# Mutations in a minibinder against the ferritin-like protein YciE

The target was the ferritin-like metal-binding protein YciE from Cellulophaga.

Target sequence: MKHLTHLLEYQVKDLLDIELQLLQILPKIIFCAKDKYLLKLLHLHLQETTIQSIKIGQVGQVLEILHTTKTSEVMTSLIKQITLFLNKDIKSELKDAGIIAELQKIEYYKIACYDTALSYAKELKLTSITSLLNDTLNQVYEINESLTDLAENHMNKKAANKY

Starting binder sequence: DRDELEEEFTAANAELIELVAKYFRASRGGRSASLEELREAARRARREFSSEEARFDRESFDRLLRVLDSLQ

A model of the two together, with the target as the first chain:
């Protein structure tokens, strides 16, 4: 049981960094996006990510690990990838479509990490942590569904049909 | 206009992002940011979006404030 607690703490430390790195890049992504529906979704995404960060911060505080520092190497790579993509000199419709794709990679990675942490917290019977992680995971699913809908019903069609 | 609204939104959230980072770093043995500081910043940011065109942004800040209130 105490060994499983260390895995939970490892996942939460990773999630703290993941959320902070995402929060820090989202303003740049918003600056680069042009489509009005994408901008509206990105505004929501920034606010939801702020909420997610606060909730995972509470989990870290309950576990008494909020004071620790850790860099998520996977998240650092994903941030580098989207940063390089944002710098490409391409048509705004293609850039908008690509922004969604890069963000979805990040959100699917977040889902994997939150789901793992939730499963550990449930086994450890940590009720308050389980509640915070479950609420946060549901928000991440919801945003990812919105990104998929925008891609499939609007942005990919716009990017394919413009030229 | 939309470019001005995007700049206002980004600027309003810049303080919140910094406070989240400080909240995470509060574990370094000091008080850098608190949930109360986050709540106050969200209230300030919310007040900057009074126009009808900014209704969606206001609603998003209202949700953030509700979450902050529930966490006490």
């Amino acid at each position: 049981m105490k060994h499983l607690t260390h895995l939970l703490e490892y996942q939460v430390k990773d999630l703290l960094d993941i959320e902070l790195q995402l929060l820090q890049i989202l303003p740049k992504i918003i600056f680069c996006a042009k489509d009005k529906y994408l901008l509206k979704l990105l505004h929501l995404h920034l606010q939801e990510t702020t909420i997610q960060s606060i909730k995972i911060g509470q989990v870290g505080q309950v576990l008494e690990i909020l004071h620790t520092t850790k860099t998520s190497e996977v998240m650092t790579s994903l941030i580098k990838q989207i940063t390089l993509f944002l710098n490409k000199d391409i048509k705004s419709e293609l850039k908008d479509a690509g922004i969604i794709a890069e963000l979805q990679k990040i959100e699917y990675y977040k889902i994997a990490c939150y789901d793992t942490a939730l499963s550990y917290a449930k086994e450890l019977k940590l009720t308050s942590i389980t509640s915070l992680l479950n609420d946060t995971l549901n928000q991440v699913y919801e945003i990812n569904e919105s990104l998929t809908d925008l891609a499939e019903n609007h942005m990919n069609k716009k990017a394919a049909n413009k030229y | 206009d939309r470019d001005e609204l995007e700049e206002e939104f980004t600027a309003a959230n810049a303080e919140l992002i910094e406070l989240v980072a400080k909240y995470f770093r509060a574990s370094r043995g000091g008080r850098s940011a608190s949930l109360e500081e986050l709540r106050e910043a969200a209230r300030r940011a919310r007040r900057e979006f009074s126009s009808e065109e900014a209704r969606f942004d206001r609603e998003s800040f209202d949700r953030l404030l509700r979450v902050l209130d529930s966490l006490q």

All structures described here, and all gains, losses and neutral effects, were computed rather than measured.

## 1. F to V at position 56

F56, in the binder's third helix, rested against target K40 and L44. With valine in its place, predicted affinity was far lower, and the starting design was retained. V56 made no consistent contact, probably because it was too short to span the gap. Elsewhere, binder Y23 lost target G57, Q58 and L66, and new contacts at binder F24 and R25 did not compensate.

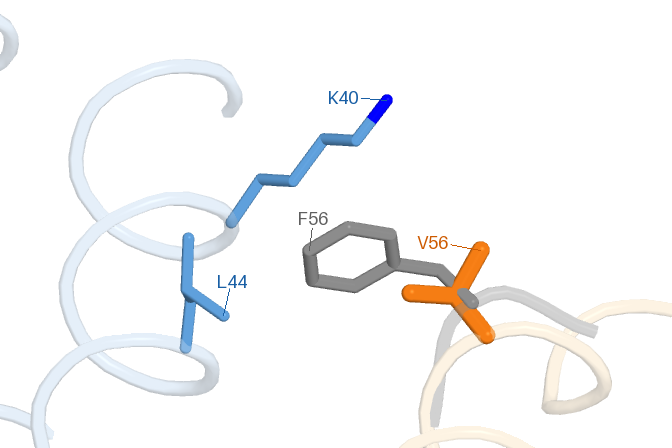
F to V at position 56 beside target K40 and L44, with the old side chain gray, the new one orange and target residues blue. Here and below, any dashes link polar atoms that lie close in one sampled model; the text follows the consensus of the predictions, so the two can differ.

## 2. I to T at position 17

I17, in the binder's first helix, lay against target L23 and P27. The threonine mutant's predicted binding fell far short of the starting design's, and it was dropped. It could not be placed reliably on the target. A smaller side chain bearing a hydroxyl probably suited this nonpolar patch poorly.

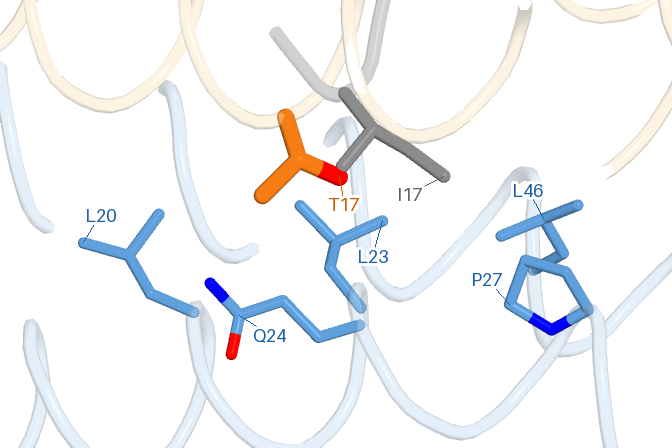
I to T at position 17, with target L20, L23, Q24, P27 and L46.

## 3. S to N at position 27

Binder S27, in a loop, grazed target H67. Predicted affinity was severely compromised by asparagine, which was not kept. N27 had no lasting contact, while binder A21 lost target L20 and binder Y23 lost target G57 and Q58. The mutation may have disturbed the loop and the adjoining helix.

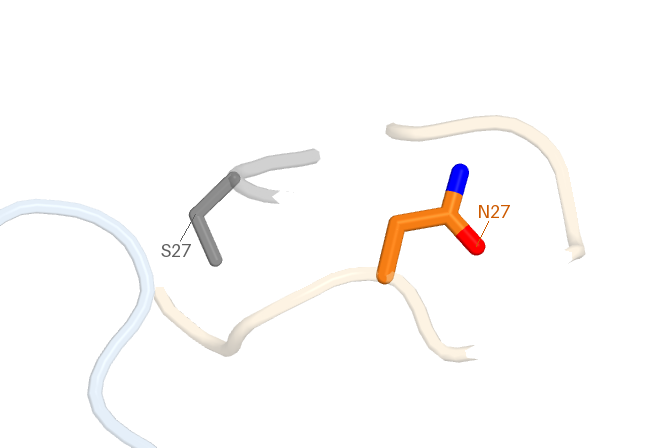
S to N at position 27, with the old binder laid onto the new pose and no target residue near enough to draw.

## 4. F to L at position 9

F9, in the binder's first helix, sat among target I30, H43, L46 and Q47. Judged against the starting design, the leucine mutant's modelled hold was much looser, and it was discarded. No dependable binding arrangement emerged. Leucine is also hydrophobic, so the size and flat shape of the ring probably mattered.

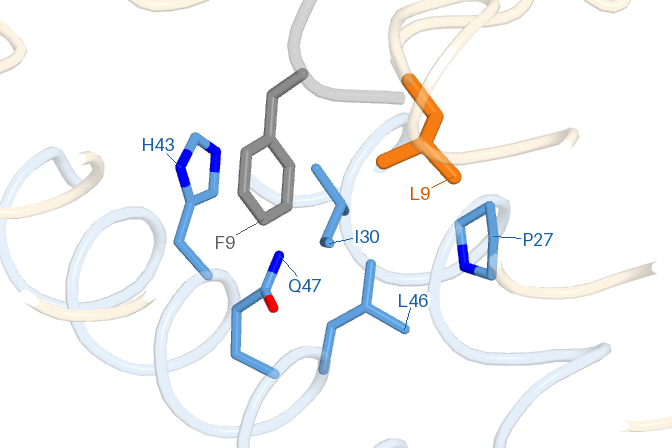
F to L at position 9, laid onto the earlier design's pose, with target P27, I30, H43, L46 and Q47.

## 5. R to I at position 2

R2, at the start of the binder's first helix, made only glancing contact with target K36. Once isoleucine was in the sequence, expected affinity was far lower, so arginine stayed. The mutant's position on the target was uncertain. So marginal a contact did not explain the size of the loss.

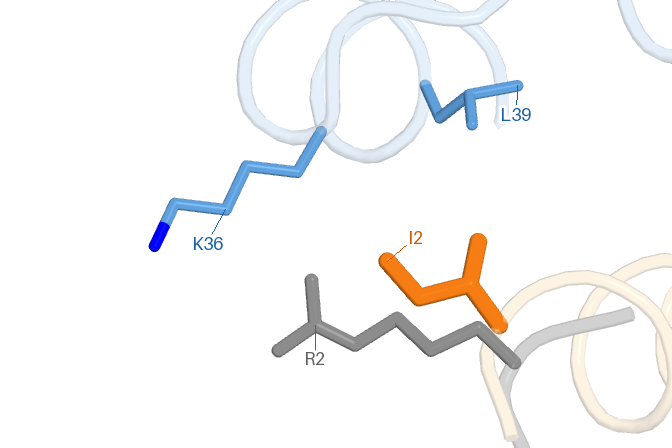
R to I at position 2, with target K36 and L39.

## 6. L to M at position 68

L68, in the binder's third helix, leaned on target I54. The methionine mutant underperformed the starting design in predicted binding and was set aside. M68 still met target I54, as binder L38 now did, but binder Y23 lost target L66. The flexible methionine may have fitted less snugly than branched leucine.

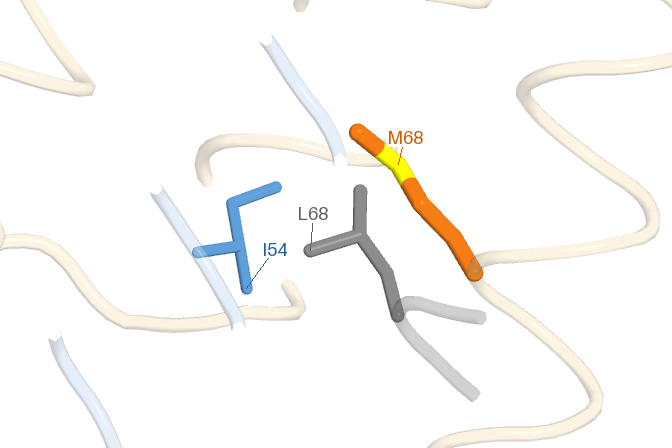
L to M at position 68, with target I54.

## 7. I to Y at position 17

Binder I17, which covered target L23 and P27, was replaced by a large aromatic residue. Computed affinity was heavily compromised, and tyrosine was rejected. The model found no convincing placement. Together with the threonine result, this suggested a need for a nonpolar side chain of about isoleucine's size.

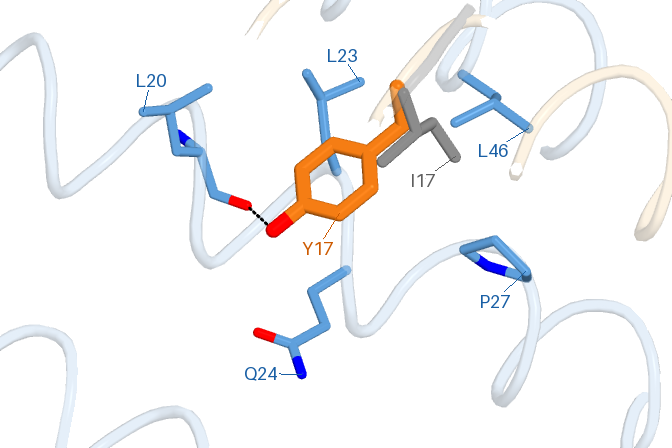
I to Y at position 17, with target L20, L23, Q24, P27 and L46.

## 8. L to H at position 35

L35, in the binder's second helix, brushed target I54 and Q58. With histidine, the predicted hold was far looser than the starting design's, and the mutation was dropped. The arrangement of the complex was unclear. Because leucine had so little target contact, the polar ring may instead have disrupted packing between the binder's own helices.

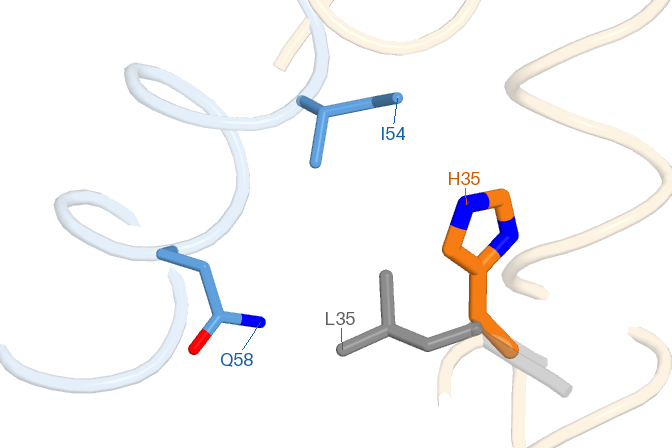
L to H at position 35, laid onto the earlier design's pose, with target I54 and Q58.

## 9. F to W at position 24

F24, at the end of the binder's first helix, nestled among target L16, L20, S53 and G57. With tryptophan there, predicted affinity was much lower, and phenylalanine was retained. No reliable complex was obtained. The hollow beside the small S53 and G57 probably had room for a phenyl ring but not for the larger indole.

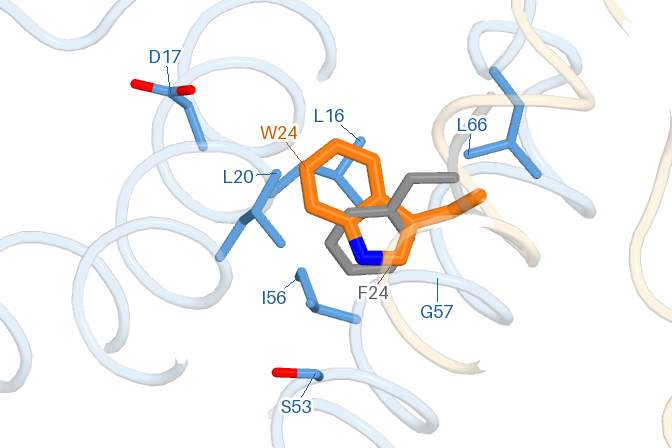
F to W at position 24, with target L16, D17, L20, S53, I56, G57 and L66.

## 10. L to Y at position 68

Binder L68, the neighbor of target I54, was exchanged for tyrosine. This mutant's modelled binding trailed the starting design's by a wide margin, and it was not kept. Its placement was unresolved. Since methionine had cost less, the site appeared to prefer a compact aliphatic group and to tolerate a bulky ring least.

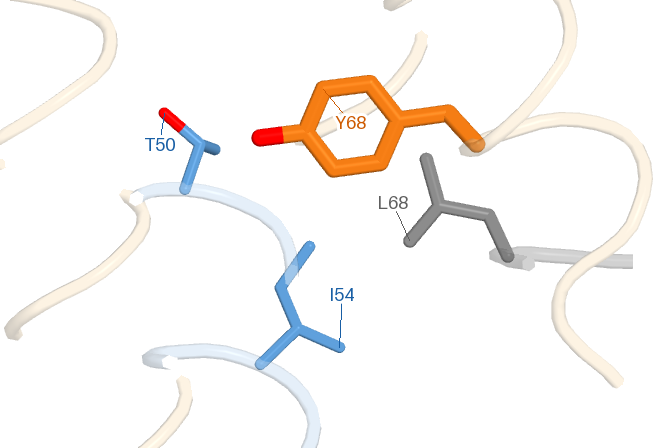
L to Y at position 68, with target T50 and I54.

## 11. S to N at position 60

S60, in the binder's third helix, touched target Q47. Predicted affinity improved with asparagine, and this mutant became the best design so far. N60 kept Q47 and also reached target L44, while the backbone of binder Y23 and F24 gained hydrogen bonds to target H67. The longer side chain probably filled the space better while remaining polar enough to sit beside glutamine.

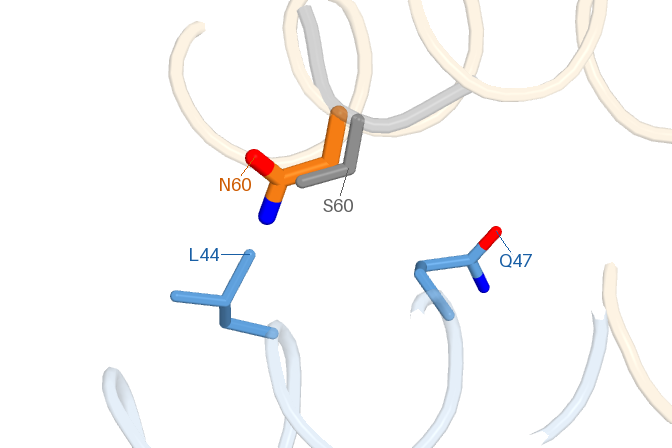
S to N at position 60, with target L44 and Q47.

## 12. A to V at position 21

A21, in the binder's first helix, faced target L20. Judged against the N60 design, the valine mutant's expected hold was looser, so alanine stayed. V21 met target Q24 instead. Binder Y23 lost target G57 and L66, while binder F24 gained target I54 and L66. The extra bulk may have nudged this end of the helix out of position.

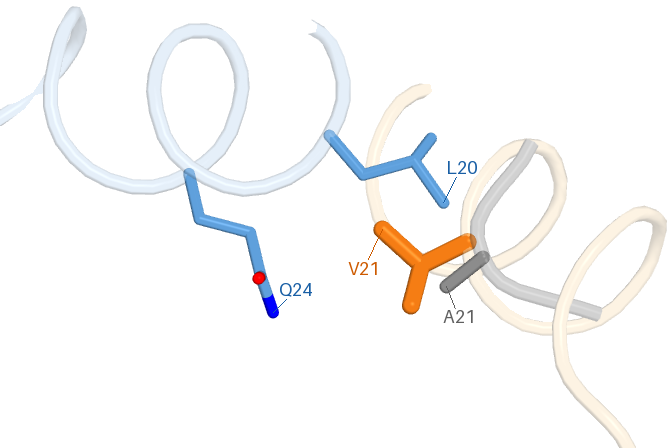
A to V at position 21, with target L20 and Q24.

## 13. I to A at position 17

Binder I17, which spanned target L23 and P27, was shortened to alanine. Predicted affinity was then far lower, and the N60 design was retained. A17 reached only L23, and the binder shifted: its R2 lost target L39, its E6 lost a hydrogen bond to target H43, and its F9 lost target I30. Isoleucine's bulk apparently helped seat the whole first helix.

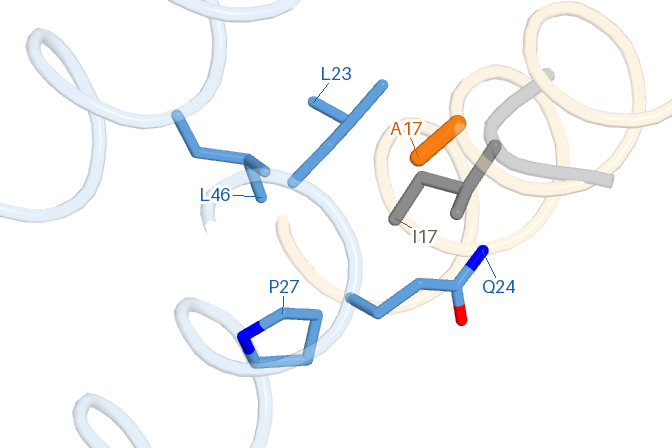
I to A at position 17, with target L23, Q24, P27 and L46.

## 14. Q to S at position 72

Q72, the binder's C-terminal residue, skimmed target Q58. The serine mutant outperformed the N60 design in predicted binding and, carrying both mutations, became the best design so far. S72 did not consistently touch the target, and no other contacts changed, so the interface offered no explanation for the gain.

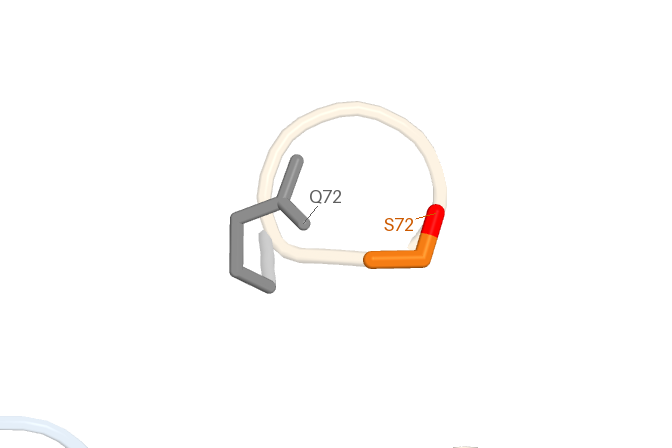
Q to S at position 72, with no target residue near enough to draw.

## 15. A to P at position 21

Binder A21, which rested on target L20, was changed to proline. Modelled affinity was compromised, and the mutation was discarded. P21 kept L20, but binder I17 lost target Q24 and, as with valine, binder Y23 lost target G57 and L66. Proline lacks a backbone NH and may have distorted the helix, unseating the same region by another route.

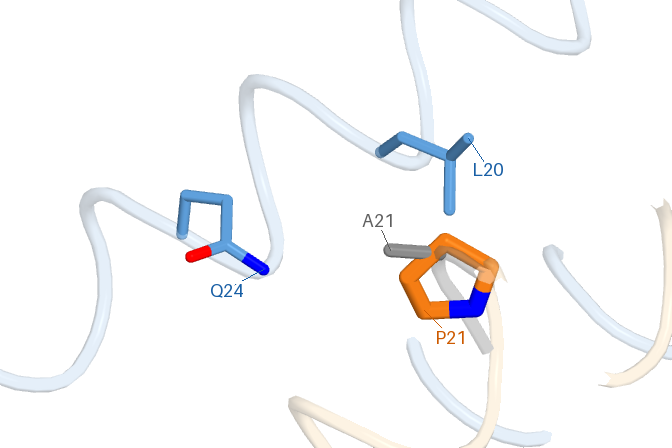
A to P at position 21, with target L20 and Q24.

## 16. A to F at position 14

A14, in the binder's first helix, had no regular contact with the target. Relative to the best design so far, the phenylalanine mutant's predicted hold was much looser, and it was dropped. F14 only grazed target P27. The ring may have crowded the edge of the interface, although the contacts gave no clear cause.

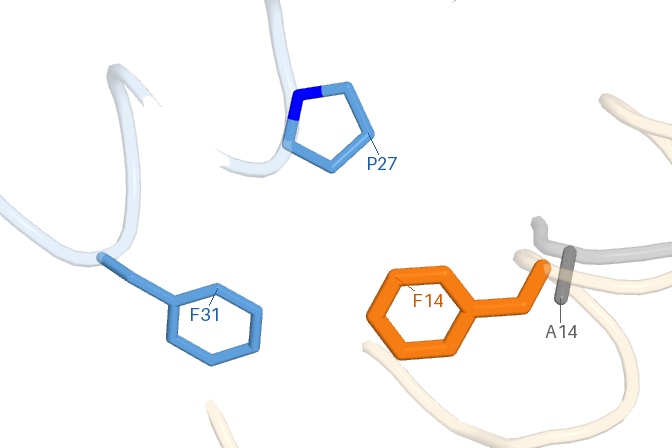
A to F at position 14, with target P27 and F31.

## 17. A to S at position 26

Binder A26, in the loop after the first helix, lightly touched target H67. Once serine was present, predicted affinity was essentially unchanged, and the mutation was not adopted. S26 lay more fully against H67, but this peripheral contact apparently added little.

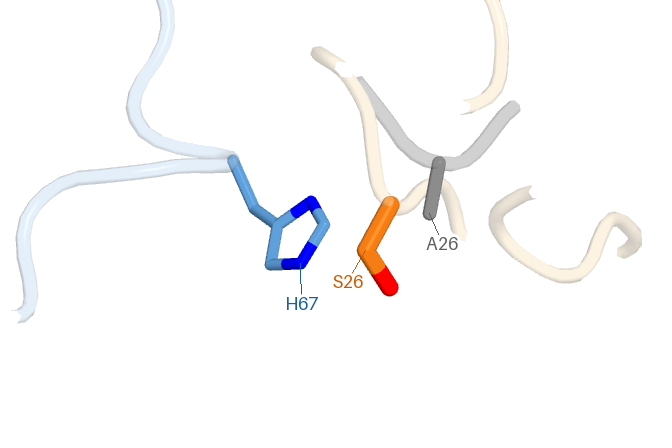
A to S at position 26, with target H67.

## 18. K to G at position 22

K22, in the binder's first helix, did not regularly engage the target. The glycine mutant's computed binding roughly paralleled that of the best design so far, which was retained. G22 also stayed clear of the target, and a hydrogen bond from the binder's F24 backbone to target H67 was lost. Neither that bond nor the lysine side chain appeared essential.

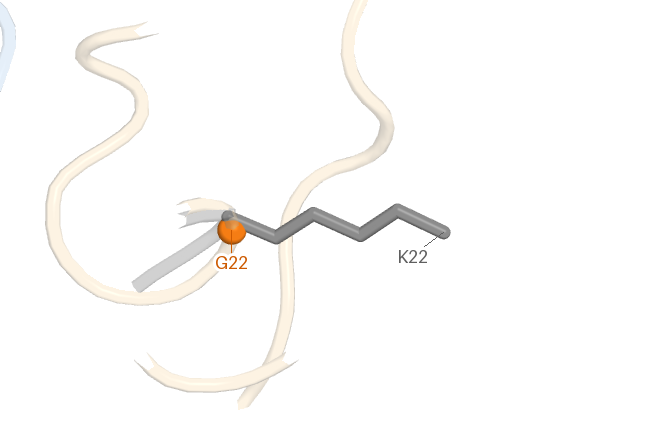
K to G at position 22, with no target residue near enough to draw.

## 19. F to Q at position 9

Binder F9, which now contacted target I30, H43 and L46, was replaced by glutamine. Predicted affinity was severely compromised, and phenylalanine stayed. Q9 held none of those contacts, and nearby binder E6 lost target L39 and H43, including its hydrogen bond. As leucine had also fared poorly, the aromatic ring probably anchored this end of the helix.

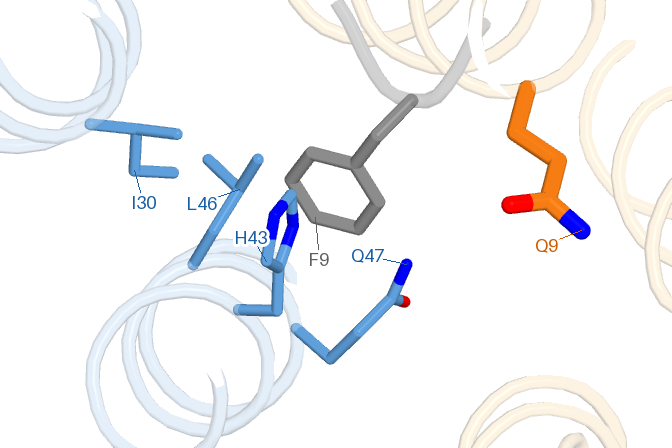
F to Q at position 9, with target I30, H43, L46 and Q47.

## Final design and the target's preferences

The best design overall combined S to N at position 60 with Q to S at position 72. It was predicted to bind far better than the starting design, with a confidently modelled interface.

Final binder sequence: DRDELEEEFTAANAELIELVAKYFRASRGGRSASLEELREAARRARREFSSEEARFDRENFDRLLRVLDSLS

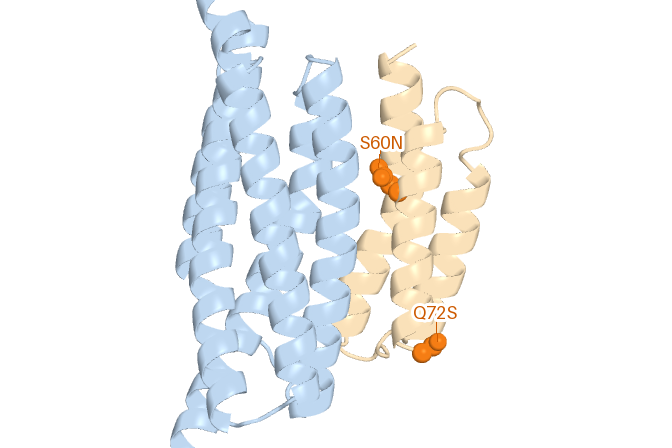
The final complex, with the target pale blue, the binder pale orange and the side chains that differ from the start shown as orange spheres.

The predictions favored a largely hydrophobic interface carried by the binder's first and third helices. In the first, they favored phenylalanine at position 9 against target I30, H43 and L46, isoleucine at 17 over target L23 and P27, and phenylalanine at 24 among target L16, L20, S53 and G57. In the third, they favored a large side chain such as phenylalanine at 56 against target K40 and L44, asparagine at 60 against target L44 and Q47, and leucine at 68 against target I54. Hydrogen bonds from binder E6 and D57 to target H43, binder N13 to target Q47, and binder Y23 to target Q58 completed the interface, although those positions were not mutated.

The predictions disfavored shrinking positions 9, 17 and 56, placing bulkier rings at 17, 24 and 68, and replacing the small alanines at 14 and 21. They also favored keeping binder R2, S27 and L35, despite their limited target contact. Glycine at 22 and serine at 26 were tolerated, and serine was preferred to glutamine at 72.